# Mutating a nanobody against a polypeptide N-acetylgalactosaminyltransferase

The target is a polypeptide N-acetylgalactosaminyltransferase from Chromadorea, possibly just one domain of it.

Target sequence: MKEVAFDQDKFYPAVEPPDEANGELKNMAAKKCVDTQFKGGSERFELRKCISEDASGGGEQNLRLSFWQDIRPKTRTMCFDVSTSTVRAPVVLFGCHGMKGNQEFRYRMSTKQLFHPVSNQCMDCDPERGEIFMNPCDHSKLSQKWEWQNLNEDVIRERHHKEVDL

Starting nanobody, numbered sequentially along the chain: QVQLVESGGGLVQPGGSLRLSCVDSRSISRYPEVNWYRQAPGKERELVAALDNGGYTGYADSVKGRFTISRDNAKNTVYLQMRDLKPEDTAVYYCNLVGYSPREDSPWGQGTQVTVSS

All structures and binding effects here, however plausible, are computed predictions and not measurements.

## E33R + G58F

The binder's Glu33, in CDR1, forms a salt bridge with target Arg76, hydrogen-bonds to the Gly41 backbone and rests against Met78. Gly58, in CDR2, grazes target Phe38.

This candidate is predicted to be a large regression from the starting design, which remains the current lead. It has no dependable binding geometry. Placing a positive charge beside Arg76 is a likely cause, though the added bulk at 58 could also matter.

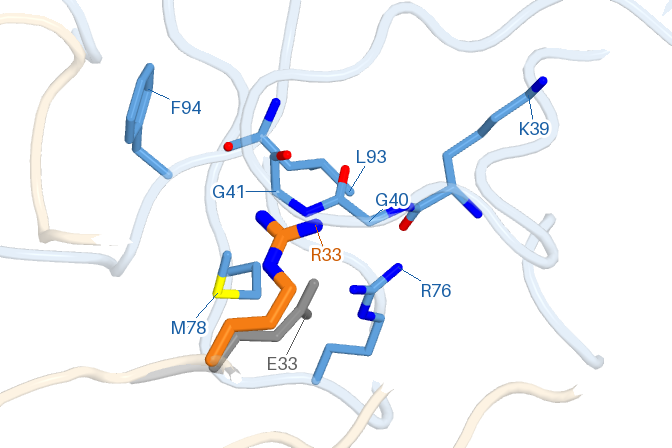
E33R overlaid on the earlier pose near target Gly41, Arg76 and Met78, with the old side chain gray, the new one orange and target residues blue. These views use one predicted model apiece and draw its polar contacts as dashes; only those that persist from model to model count as bonds in the text.

## D52P + V98A

Asp52, in CDR2, hydrogen-bonds to the backbone of target Thr77. Val98, in CDR3, sits against target Gly41 and Phe94.

My guess, from the prediction, is that the pair greatly weakens binding, so neither mutation is kept. The binder cannot be placed with confidence. Proline lacks aspartate's hydrogen-bonding side chain, and alanine fills less space than valine; either loss could be responsible.

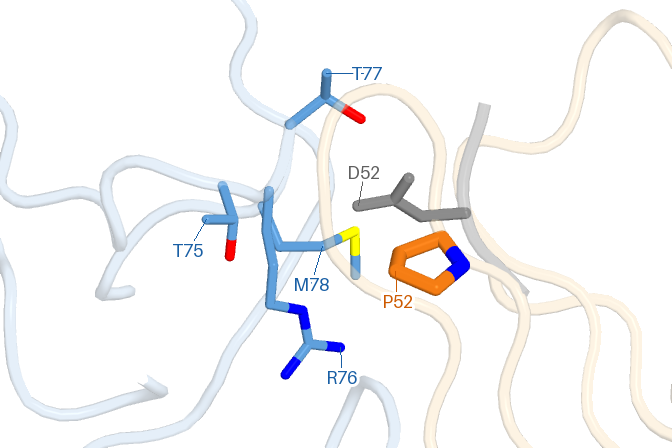
D52P overlaid on the earlier pose, beside target Arg76, Thr77 and Met78.

## P32D + N35T + G54L

In CDR1, Pro32 lies against target Gly95, and Asn35 brushes Gly40 and Gly41. CDR2's Gly54 just reaches target Thr77.

These mutations make for a much worse predicted binder, and the lead stands. No reliable complex emerges. Proline and glycine both have unusual backbone preferences, so replacing them may reshape the loops.

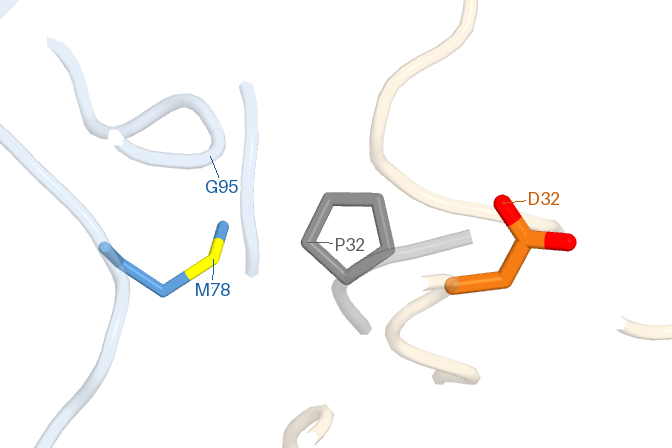
P32D overlaid on the earlier pose, near target Met78 and Gly95.

## G54S + Y100L + S101T

Gly54 sits at the edge of target Thr77. In CDR3, Tyr100 lies along target Gly95, Cys96 and His97, while Ser101 skims Phe94.

Predicted binding strength seems far lower than for the current lead, and the candidate is dropped. Its placement is uncertain. Tyr100 has the most contact to lose, and leucine may be a poor substitute for its flat ring, but the other mutations cannot be excluded.

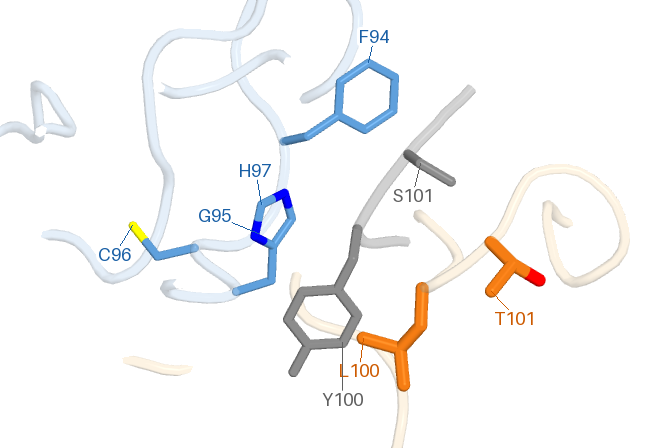
Y100L + S101T overlaid on the earlier pose, along target Phe94, Gly95, Cys96 and His97.

## E33Y + Y100R + S101D

This candidate replaces Glu33, the partner of target Arg76, along with Tyr100 on the target's Gly95–His97 stretch and Ser101 at the fringe of Phe94.

The prediction is a steep step down from the lead, which is retained. The model finds no convincing arrangement. Tyrosine cannot form the salt bridge and arginine trades a ring for a flexible, charged chain, so two contact points may fail together.

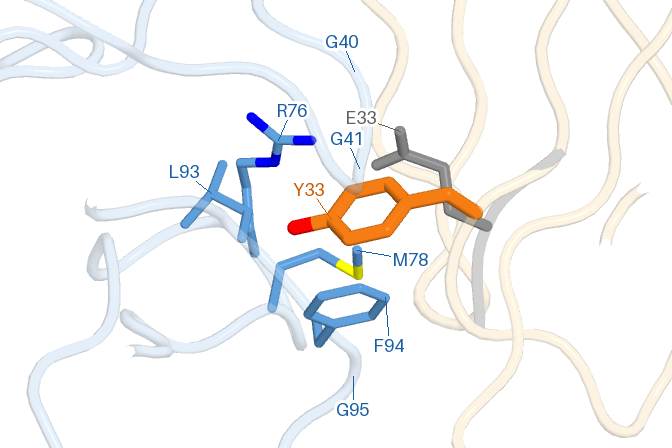
E33Y overlaid on the earlier pose, among target Gly41, Arg76, Met78 and Phe94.

## P32V + Y59F + G99D

Pro32 rests on target Gly95, and CDR3's Gly99 makes a backbone-to-backbone hydrogen bond with that same residue. Tyr59, in CDR2, lightly touches target Phe38.

I expect this set to weaken binding sharply, and it is discarded. The docking is unreliable. Aspartate can make backbone hydrogen bonds too, but its side chain may not fit where two chains come so close.

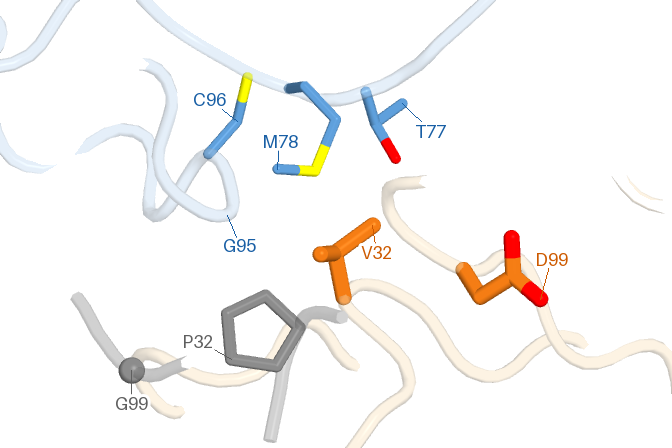
P32V + G99D near target Thr77, Met78, Gly95 and Cys96.

## P32V + V98A

Both mutations reappear in a new pairing. Pro32 contacts target Gly95, and Val98 contacts Gly41 and Phe94.

Together they yield a far poorer binder in the prediction, again without a trustworthy pose, and the lead is unchanged. Disturbed packing around Phe94 and Gly95 is plausible. Neither mutation has been tried alone, so their repeated poor showing does not tell us which matters more.

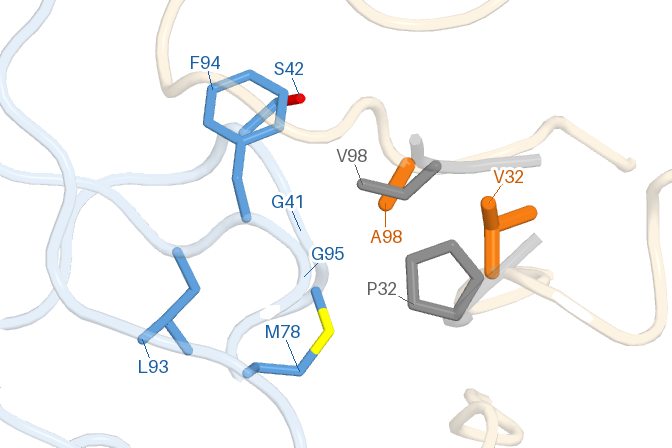
P32V + V98A overlaid on the earlier pose, near target Gly41, Phe94 and Gly95.

## D52E + E104D + D105S

Asp52 holds its hydrogen bond to the target's Thr77 backbone. Glu104 and Asp105, in CDR3, have no lasting contact with the target.

Modelled binding is stronger than for the starting design, and this candidate becomes the current lead with all three mutations.

Glu52 keeps the Thr77 bond, adds a salt bridge to target Arg76, and nestles against Arg76 and Met78. Binder Tyr56 also gains a hydrogen bond to target Glu60. Asp104 makes no steady contact, and Ser105 only grazes Phe94. Glutamate's extra methylene probably lets the same charge reach Arg76, although D52E is not tested separately.

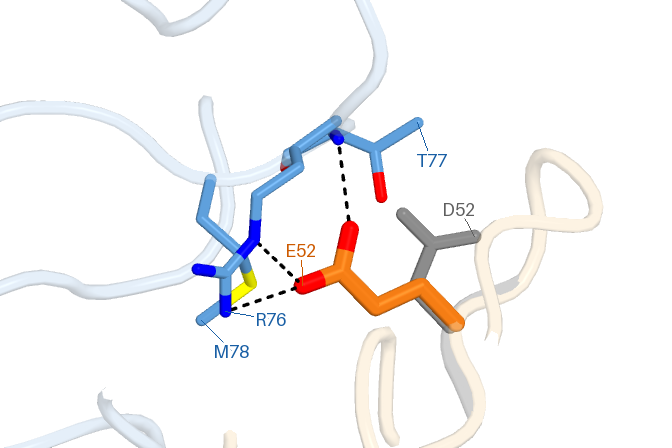
D52E beside target Arg76, Thr77 and Met78, with the old binder overlaid on the new pose.

## N53L + S105M

In the current lead, CDR2's Asn53 makes only slight contact with target Thr77, as Ser105 does with Phe94.

The computed result is a major regression, so both residues stay. No pose is well supported. Such faint contacts do not explain so large a loss, though Asn53 hydrogen-bonds to Thr77 in the starting design and its polarity may matter.

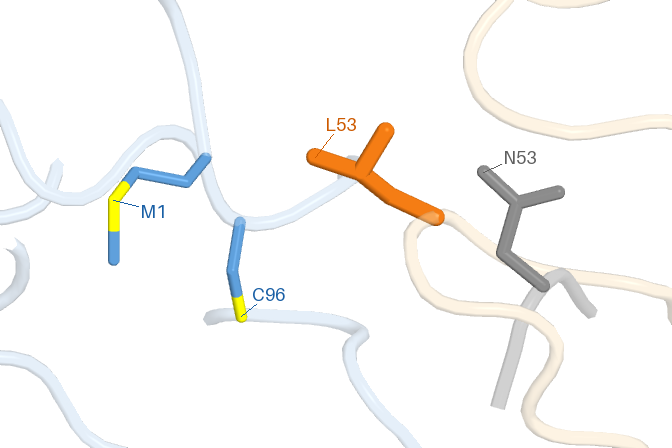
N53L shown with target Met1 and Cys96.

## G54Y + Y100Q

Gly54 still borders target Thr77. In this lead, Tyr100 contacts target Val4 and Phe6 as well as Gly95 through His97.

My reading of the prediction is that binding weakens greatly, and the candidate is set aside. Its orientation is unresolved. Glutamine, like leucine and arginine, lacks the aromatic surface that seems to suit position 100. Tyrosine at 54 could also distort CDR2.

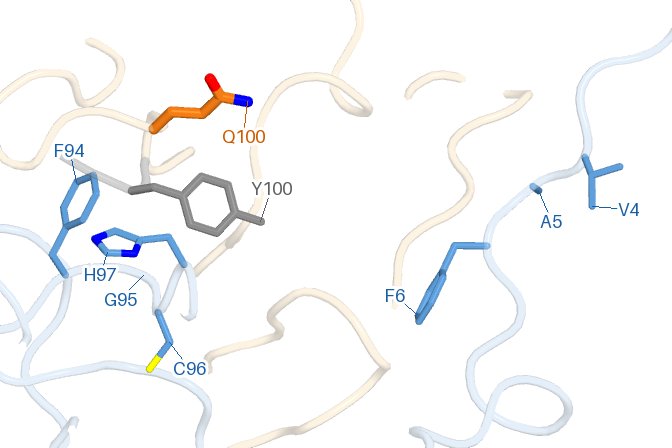
Y100Q near target Val4, Phe6, Gly95, Cys96 and His97.

## E33K + N35R + Y59W

Glu33 retains its links to target Gly41, Arg76 and Met78. Asn35 brushes Gly40 and Gly41, and Tyr59 brushes Phe38.

The trio makes for a much weaker modelled binder with no credible docking, and the lead holds. Lysine, like arginine and tyrosine before it, removes the acid that pairs with Arg76. Arg35 adds further positive charge nearby, and Trp59 adds bulk.

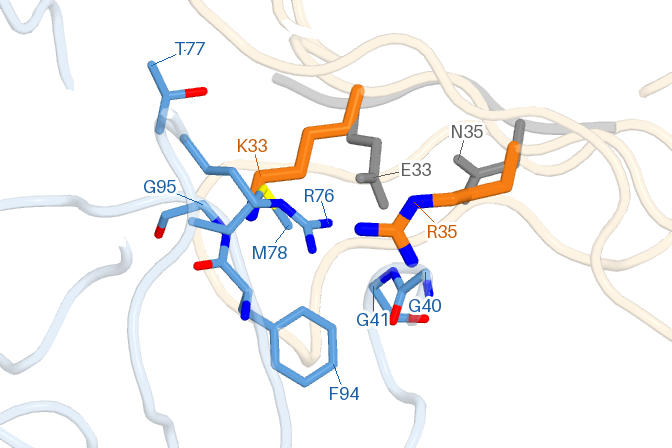
E33K + N35R overlaid on the earlier pose, near target Gly40, Gly41, Arg76 and Met78.

## Y56K + S101P

CDR2's Tyr56 hydrogen-bonds to target Glu60 and leans on both Glu60 and Arg76. Ser101 skims target Phe94.

Predicted affinity falls far below the current lead's, and neither mutation goes forward. The complex is poorly defined. Lysine could pair with Glu60, but it may repel Arg76 and offers no ring for it to lie against. Proline may separately bend CDR3.

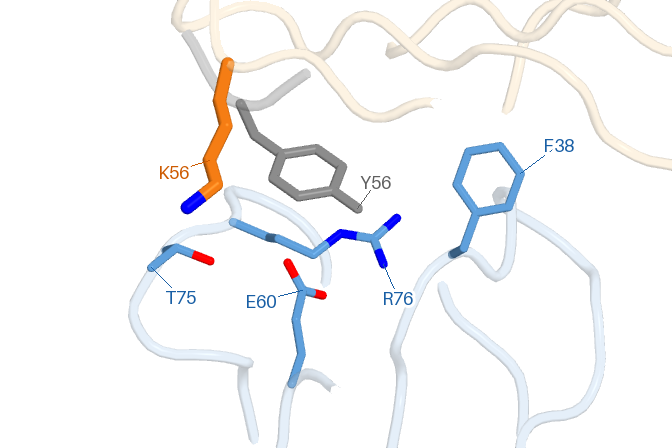
Y56K overlaid on the earlier pose, near target Glu60, Thr75 and Arg76.

## A50G + G99R

Ala50, in CDR2, just meets target Phe38. Gly99 pairs its backbone with that of target Gly95.

This candidate is computed to be a severe regression and is not kept. The binder has no reliable placement. As with aspartate, a side chain at 99 may crowd the backbone pairing, while glycine at 50 could loosen the strand.

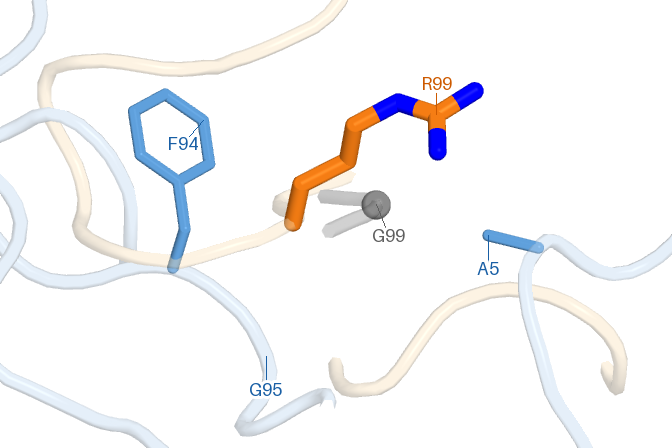
G99R overlaid on the earlier pose, near target Ala5, Phe94 and Gly95.

## A50Y + R103A

Ala50 offers only a methyl group to target Phe38. Arg103, in CDR3, makes no persistent target contact.

I expect from the model that this pair strengthens binding, and it becomes the current lead.

Tyr50 presses against target Phe38 and Arg76, while binder Tyr56 stops packing against Glu60. Ala103 makes no steady contact. The new ring may fill unused space, but removing a positive charge could also help, and the two effects are not separated.

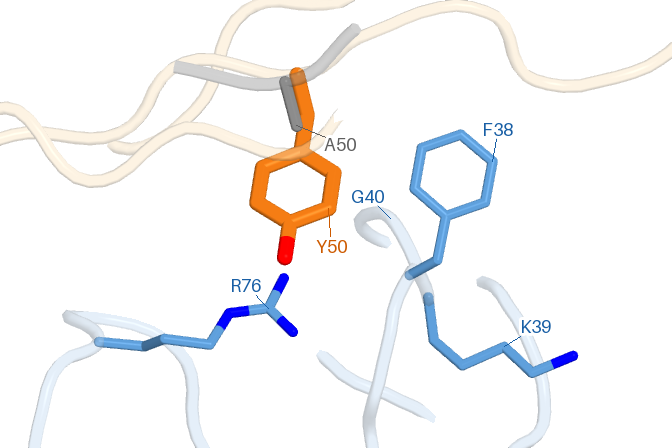
A50Y beside target Phe38, Lys39, Gly40 and Arg76.

## Y50V + Y59F

Tyr50 now lies against target Phe38 and Arg76, and Tyr59 touches the edge of Phe38.

These mutations make for a better predicted binder than the current lead, and both are kept.

Val50 only grazes Phe38, Gly40 and Arg76, Phe59 keeps the light Phe38 contact, and binder Tyr56 loses a contact with target Thr75. The contacts do not explain the gain. Position 50 evidently needs no ring, though valine's preference for strands may help. Y59F is compatible with a good prediction here, which suggests that P32V or G99D drove its earlier loss.

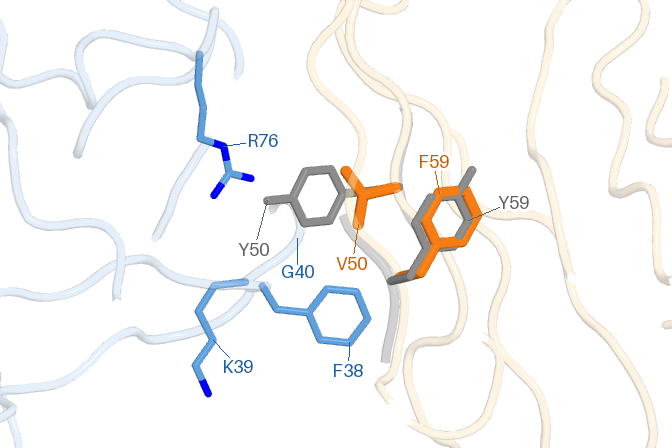
Y50V + Y59F near target Phe38, Lys39, Gly40 and Arg76.

## The final design

The best design overall carries A50V + D52E + Y59F + R103A + E104D + D105S. It is predicted to bind far better than the start, with a confidently modelled interface.

Final sequence: QVQLVESGGGLVQPGGSLRLSCVDSRSISRYPEVNWYRQAPGKERELVAVLENGGYTGFADSVKGRFTISRDNAKNTVYLQMRDLKPEDTAVYYCNLVGYSPADSSPWGQGTQVTVSS

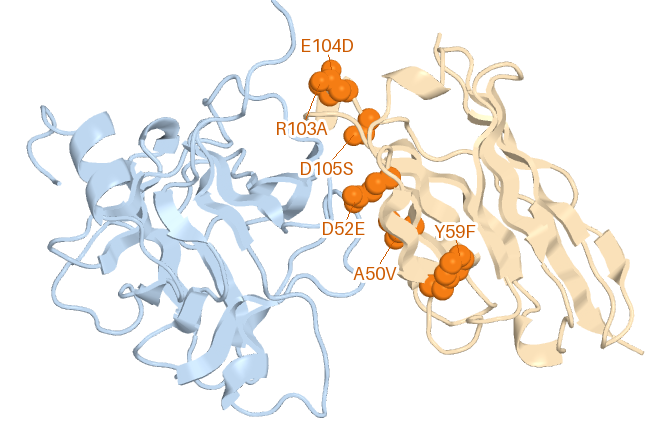
The final complex, with the target pale blue, the binder pale orange and side chains that differ from the start as orange spheres.

## What this target wants from a binder

Every candidate combines mutations, so single-position preferences are inferences.

Around target Arg76, the predictions favor glutamates at binder positions 33 and 52. Both form salt bridges and contact Met78, and they hydrogen-bond to the backbones of Gly41 and Thr77, respectively. Tyr56 adds a ring against Arg76 and a hydrogen bond to Glu60, while Asn53 bonds to Thr77 through its backbone.

Along target Phe94 to His97, they favor a close fit: Pro32 and Val98 for packing, glycine at 99 for the backbone pairing, an aromatic tyrosine at 100, and Pro102 against Phe94.

Near target Phe38, they favor valine at 50 combined with phenylalanine at 59. Framework Leu47 and Ala60 cover Phe38, and Tyr37 hydrogen-bonds to Glu43, though these three are never varied. Binder positions 103 to 105 contribute little contact and accept some change.

The predictions argue against losing the acid at 33 or 52, adding positive charge near Arg76, replacing glycine at 54 or 99, and giving up Pro32, Val98 or the rings at 56 and 100.